# Nanobody design against a Sediminispirochaeta response regulator receiver protein

This site on the Sediminispirochaeta response regulator receiver protein posed a mixed chemical problem: covering a leucine-rich helical face while accommodating a glutamate and neighbouring loops with polar groups.

Target sequence: MQTFILVEPNELFRLGLTLLFRSVGCEVFPVSSGGAAVALMYSREFYDGILMNSNLRTGVNAADAVSMIRSFSQVPILLFDATFHVRPYDSFCCESMPF

Starting nanobody (VHH): QVQLQESGGGLVQPGGSLRLSCAASGSTSGIFVMGWYRQAPGKQRELVAAILILGLTYYADSVKGRFTISRDNAKNTVYLQMNSLKPEDTAVYYCTAFNFLTGEIYWGQGTQVTVSS

This is the structural model for those sequences.
Amino acid sequence: MQTFILVEPNELFRLGLTLLFRSVGCEVFPVSSGGAAVALMYSREFYDGILMNSNLRTGVNAADAVSMIRSFSQVPILLFDATFHVRPYDSFCCESMPF
Amino acid sequence: QVQLQESGGGLVQPGGSLRLSCAASGSTSGIFVMGWYRQAPGKQRELVAAILILGLTYYADSVKGRFTISRDNAKNTVYLQMNSLKPEDTAVYYCTAFNFLTGEIYWGQGTQVTVSS
């Protein structure tokens, strides 16, 4: 089972993405901020990846969150933005997305 | 732009039922998820139910087994069937949608649901 953190500030979109990825067999840990993602990385030994909105408007921005995570982990990180085309695929859980 | 029009609210006795409707119009092709929030006086707005374009659904724990969300794709309309209503379900119910092509969330004007004996 693939396991990843989803970082998306918008509650409805975060829920929609969570449901979509869980429907294809992924374990998803949804959070609303970069700081929460960093905290999850400290509280658990392994995640297979992180999906993060590139436009985090409050708290730690996406670049700073990536830098903080990279100081202690090589976990794959995929950044996406609001113009990102979201489609359900079986393989979406761990693949990089175009920007 | 997306416009959302709610209908179906009203006054009902405890144990009763109501069906809310939300019709989406305008630039609807990018709508990924639609749902219902509610807000009671003095409380924060909370997500009640949501439905994805592919039909996957979500329900808040407080409404599971009593509320059913559904969608008519041909009419771009989402429904919330509310059964076994309780006084604590009294709130203004807001239809909402997220459009991934615009990156924006849209809100209806709200419809009042009052559960009182």

All structures were computed rather than measured, and each change in binding reflects a model's assessment of the predicted interface. Numbering is sequential along each chain, with no antibody scheme.

Initially, the binder's F32 lay against the target's F13, G16, L17 and L20, and its L52 against target G16, L19 and L20. Binder V33, T96 and I105 gathered around target L12, while framework Y37 hydrogen-bonded to target E11. Each trial changed the binder and was compared with the baseline, the best design up to then.

## Trial 1: T to Y at position 57, I to Y at position 105

T57 in CDR2 grazed target L19, and I105 in CDR3 rested on target L12. With both tyrosines in place, the binder was predicted to bind more loosely, and the baseline stood. No reliable pose emerged. The larger rings may have crowded the helix, but neither was tested alone.

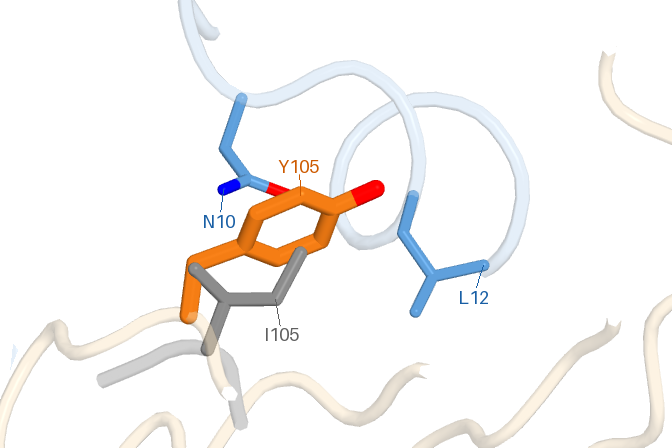
I to Y at position 105, with the old side chain gray, the new one orange, and target N10 and L12 blue. The close-ups each come from a single predicted structure, whose polar contacts are dashed; the discussion ignores those that don't recur across predictions.

## Trial 2: V to Y at position 33, L to W at position 54

V33 in CDR1 contacted target L12, while L54 in CDR2 brushed target L20. Against the baseline, this aromatic pair lost heavily on predicted binding and was dropped. The complex could not be modelled with confidence. Excess bulk at either position was a possible cause.

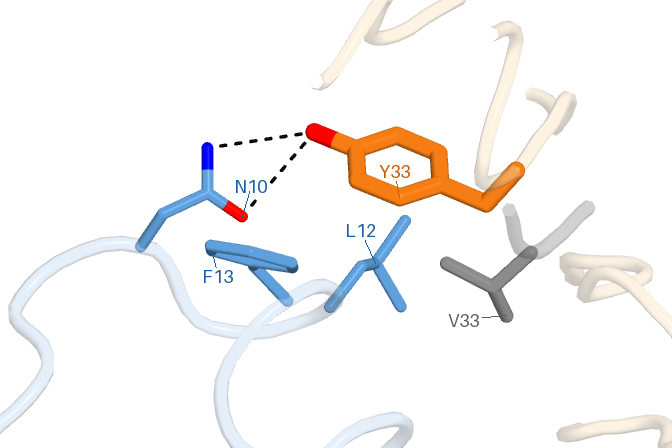
V to Y at position 33, beside target N10, L12 and F13.

## Trial 3: F to L at position 100

F100 in CDR3 made only glancing contact with target A82, T83, F84 and V86. The computed verdict on leucine was a probable gain in affinity, and it entered the baseline.

L100 settled against target F13 and F84, and binder G103 gained a backbone-to-backbone hydrogen bond with target A82. The smaller, branched side chain probably fitted between helix and strand better than the flat ring, letting CDR3 sit closer.

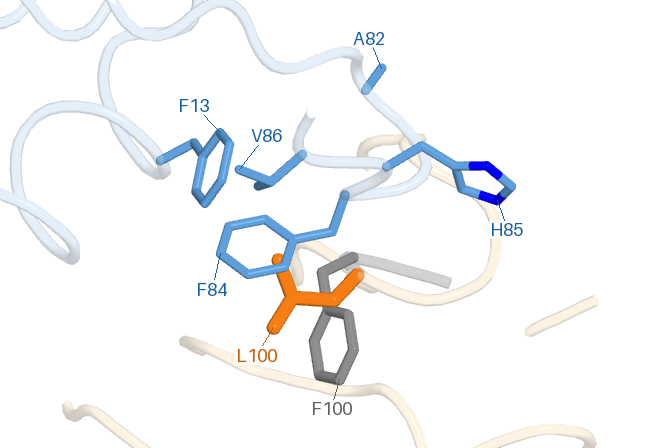
F to L at position 100, with target F13, A82, F84, H85 and V86.

## Trial 4: F to G at position 32, I to L at position 105

F32 in CDR1 covered target F13, G16, L17 and L20, and binder I105 met target L12. Once both were replaced, modelled binding was far looser, so neither change was kept. The binder's placement was uncertain. Removing the ring plausibly left the helix uncovered, although the change at 105 could have contributed.

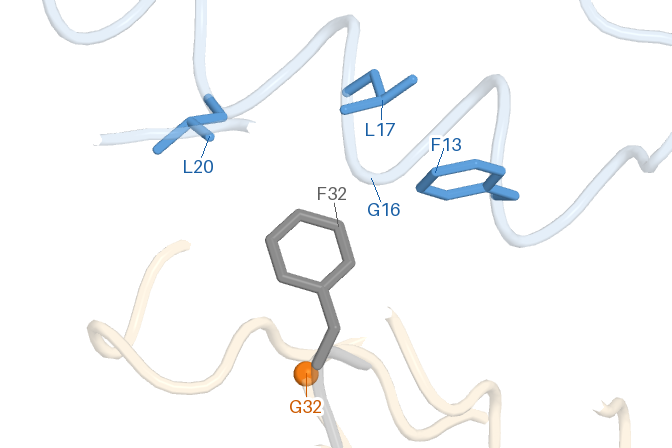
F to G at position 32, facing target F13, G16, L17 and L20.

## Trial 5: F to K at position 98

F98 in CDR3 lay against target N10 and F13. Against the baseline, lysine won on predicted binding by a wide margin and was carried forward.

K98 still contacted target F13 and added a hydrogen bond to the target's A82 backbone. Lysine probably suited this boundary because its hydrocarbon stem could lie on the ring while its amine reached a carbonyl. Binder I105 shifted from target L12 to N10, binder L56 eased away from target S23, and binder G103 lost its hydrogen bond to target A82.

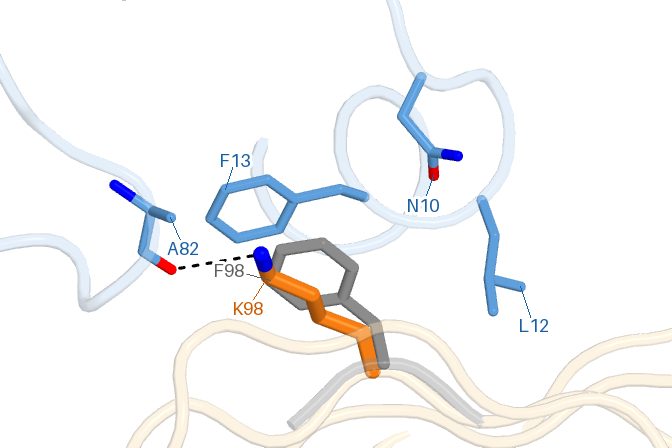
F to K at position 98, among target N10, L12, F13 and A82.

## Trial 6: Y to D at position 58

Y58 in CDR2 leaned on target L15. The prediction for aspartate read as a large loss in affinity, and tyrosine stayed. There was no dependable pose to inspect, but a short, charged side chain would presumably cover leucine poorly.

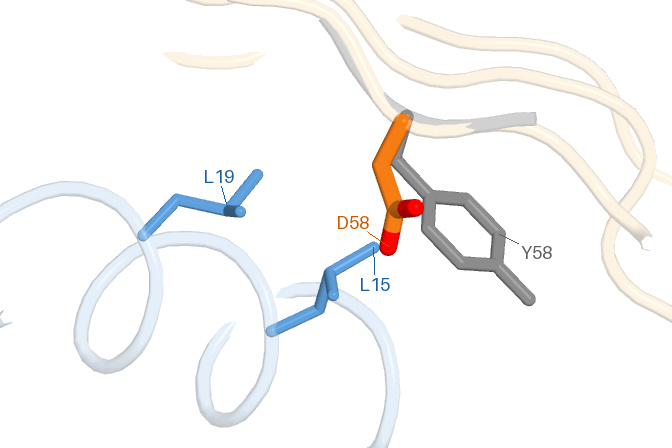
Y to D at position 58, overlaid on the baseline pose with target L15 and L19.

## Trial 7: F to I at position 32, G to L at position 103

Binder F32 spanned the target helix around G16, while G103 in CDR3 skimmed target A82 and T83. With both changes made, the binder was expected to bind much more loosely, leaving the baseline intact. The model found no convincing arrangement. Loss of the ring, added bulk beside the target loop, or both could have been responsible.

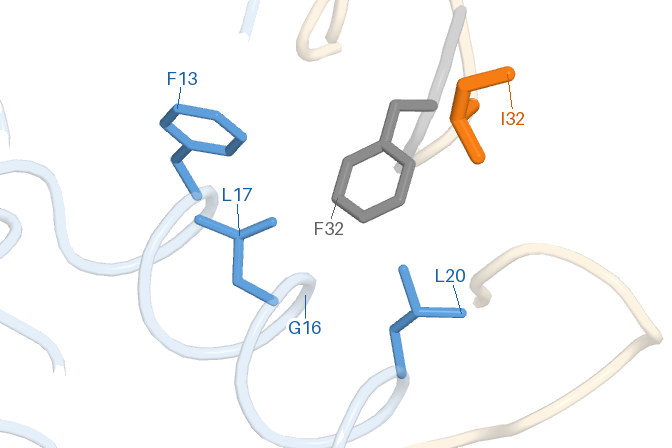
F to I at position 32, overlaid on the baseline pose with target F13, G16, L17 and L20.

## Trial 8: Y to R at position 58

Binder Y58 supplied a ring against target L15. Compared with the baseline, arginine lost badly on computed binding and was discarded. Its contacts could not be trusted. Since both charges had now fared poorly here, the position probably needed a neutral packing surface.

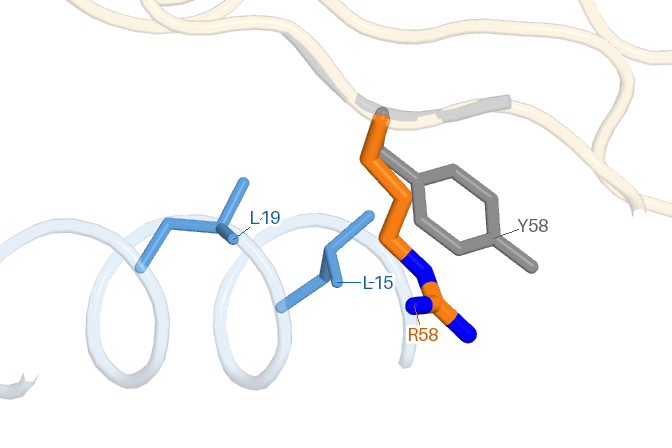
Y to R at position 58, overlaid on the baseline pose with target L15 and L19.

## Trial 9: I to R at position 105

Binder I105 now sat against target N10. The modelled verdict on arginine was a steep drop in affinity, so isoleucine remained. No clear pose was available to explain it. A long, charged chain may have fitted poorly near target L12 and F13, despite the acidic E11 nearby.

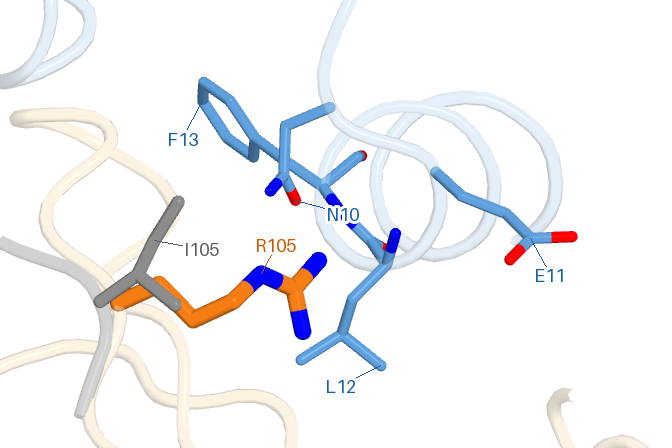
I to R at position 105, overlaid on the baseline pose with target N10 through F13.

## Trial 10: L to Y at position 56

L56 in CDR2 lightly touched target L19, L20 and S23. Once tyrosine took its place, the binder was predicted to hold the target far more loosely, and the change was dropped. The binding geometry was unresolved, and the old, faint contacts did not explain so large an effect.

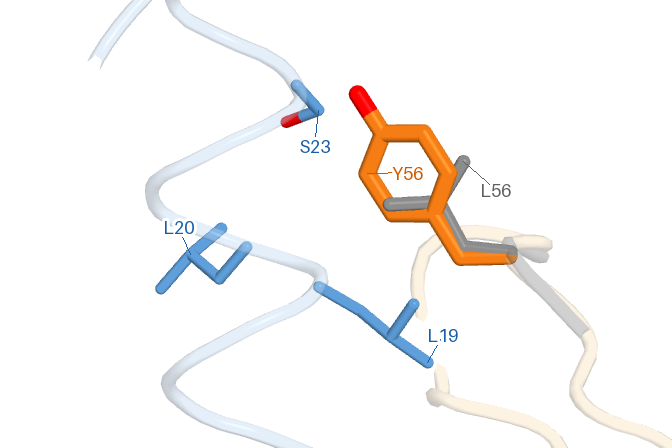
L to Y at position 56, overlaid on the baseline pose with target L19, L20 and S23.

## Trial 11: K to S at position 98

Binder K98 bridged target F13 and the A82 backbone. Against the baseline, serine fell far behind on predicted binding, so lysine was retained. The variant had no trustworthy pose. Serine can donate a hydrogen bond, but was probably too short to reach the loop or cover the ring.

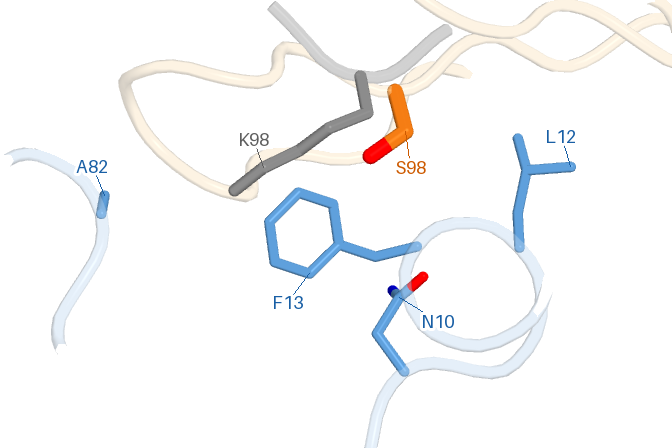
K to S at position 98, with target N10, L12, F13 and A82.

## Trial 12: T to V at position 28, V to I at position 33

In CDR1, T28 had no consistent target contact, while V33 pressed on target L12. The computed reading was a large loss in affinity, and both changes were set aside. Placement was again uncertain. Both trials that enlarged position 33 had lost, suggesting limited room, but each included a second change.

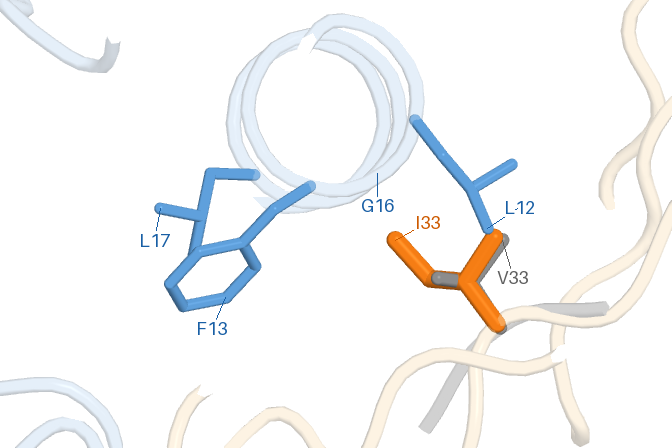
V to I at position 33, overlaid on the baseline pose with target L12, F13, G16 and L17.

## Trial 13: I to N at position 53, L to I at position 54

In CDR2, I53 made no lasting contact with the target, and L54 just reached target L20. With the pair adopted, the binder was predicted to bind more tightly, and this became the baseline.

Binder N53 still had no steady partner, and I54 only grazed target L20, so the contacts did not explain the gain. An effect on loop shape was possible, but neither change could be credited alone.

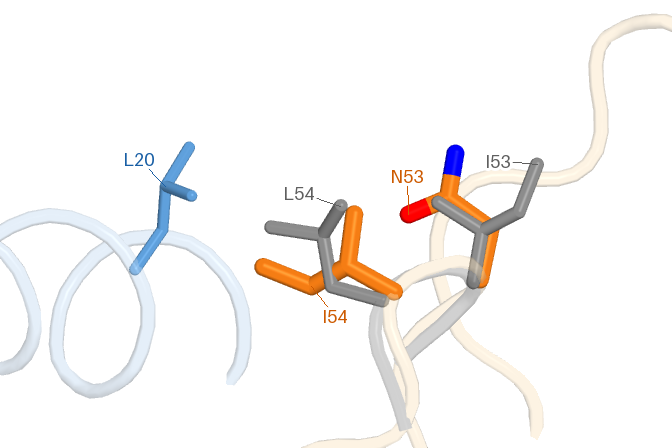
I to N at position 53 and L to I at position 54, with target L20.

## Trial 14: G to L at position 103

Binder G103 lay at the edge of target A82 and T83. Against the baseline, leucine alone lost heavily on modelled binding and was not kept.

L103 pressed against target F13, D81 and A82, but binder K98 lost its hydrogen bond to the target's A82 backbone. The added bulk probably displaced an interaction worth more than the new packing.

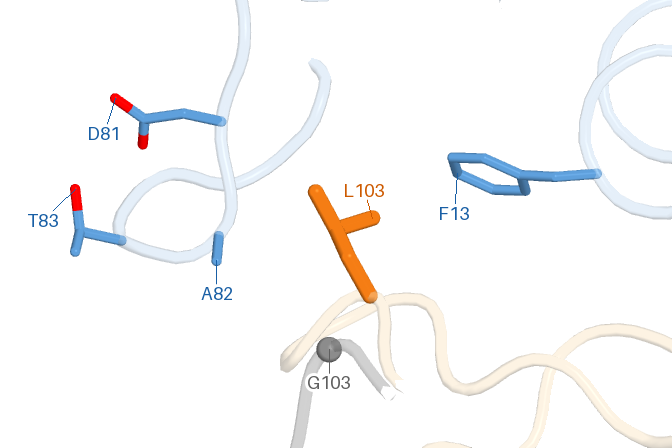
G to L at position 103, beside target F13, D81, A82 and T83.

## Trial 15: F to L at position 32

The binder's F32 ring lay over target G16, flanked by F13, L17 and L20. The prediction for leucine pointed to a large affinity loss, and phenylalanine stayed. No secure pose resulted. This single change suggested that hydrophobicity was not enough: a helical glycine leaves a shallow hollow that a broad, flat ring can fill.

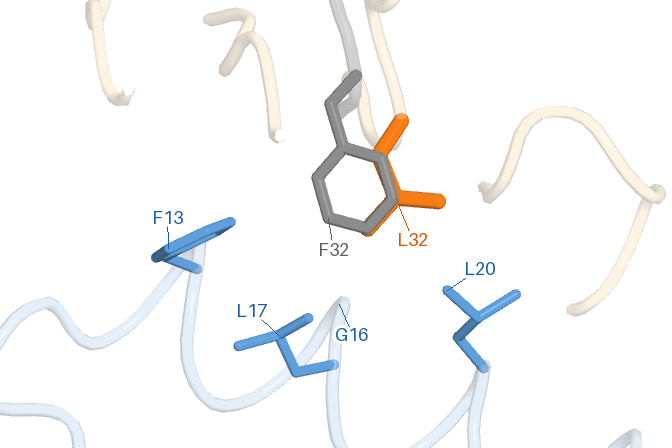
F to L at position 32, opposite target F13, G16, L17 and L20.

## Trial 16: A to G at position 97

A97 in CDR3 had only marginal contact with target L12. With glycine substituted, the binder was expected to bind about as before, and the baseline kept alanine. G97 brushed the same residue, so the methyl group apparently contributed little.

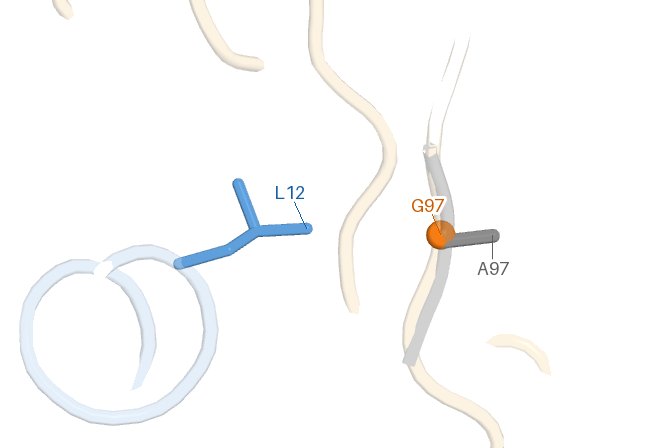
A to G at position 97, near target L12.

## Trial 17: G to E at position 35, L to T at position 101

G35 in CDR1 skirted target L12, and L101 in CDR3 grazed target T83. The computed verdict was a severe loss in affinity, and the baseline held. The complex was too uncertain to interpret. Glutamate may have forced bulk and charge beside target L12, though its effect could not be separated from threonine's.

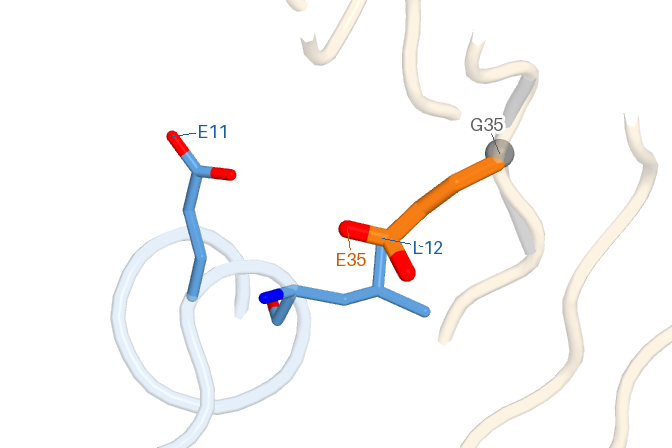
G to E at position 35, overlaid on the baseline pose with target E11 and L12.

## The changes carried forward

The best design came from trial 13 and combined I to N at position 53, L to I at position 54, F to K at position 98 and F to L at position 100. Its predicted binding was far better than the starting design's, and its interface was modelled with confidence.

Final sequence: QVQLQESGGGLVQPGGSLRLSCAASGSTSGIFVMGWYRQAPGKQRELVAAILNIGLTYYADSVKGRFTISRDNAKNTVYLQMNSLKPEDTAVYYCTAKNLLTGEIYWGQGTQVTVSS

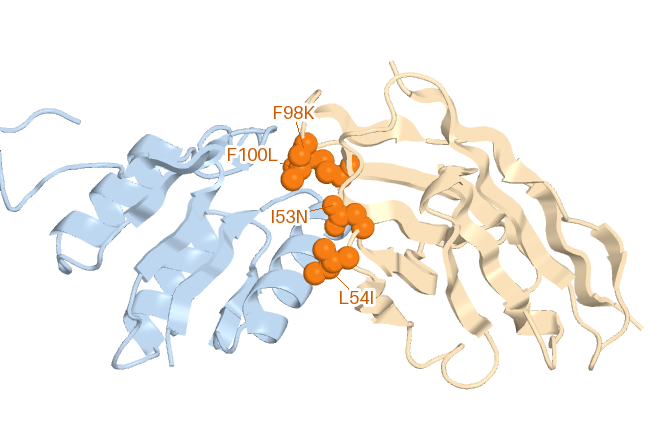
The final complex, with the target pale blue, the binder pale orange, and side chains that differ from the start as orange spheres.

## What this target wants from a binder

Along the helix, the predictions favored close hydrophobic coverage: phenylalanine at binder position 32 over target G16, tyrosine at 58 against target L15, and leucine at 56 beside target L19. Compact V33 and T96 on the binder met target L12, and its I105 met target N10. Binder L52 covered target G16, L19 and L20, while framework Y37 and L47 engaged target E11, the tyrosine through a hydrogen bond. Positions 37, 47, 52 and 96 were never varied, so their preferences remained untested.

Between helix and loop, the predictions favored leucine at binder position 100, against target F13 and F84, and a long hydrogen-bond donor at 98, where lysine reached the target's A82 backbone. Glycine at binder position 103 appeared to leave room for that bond.

The predictions disfavored an aliphatic replacement at binder position 32, tyrosine at 56, either charge at 58, a short side chain at 98, bulk at 103 and arginine at 105. Enlarging 33 or 35 also looked risky, though that evidence came only from paired changes.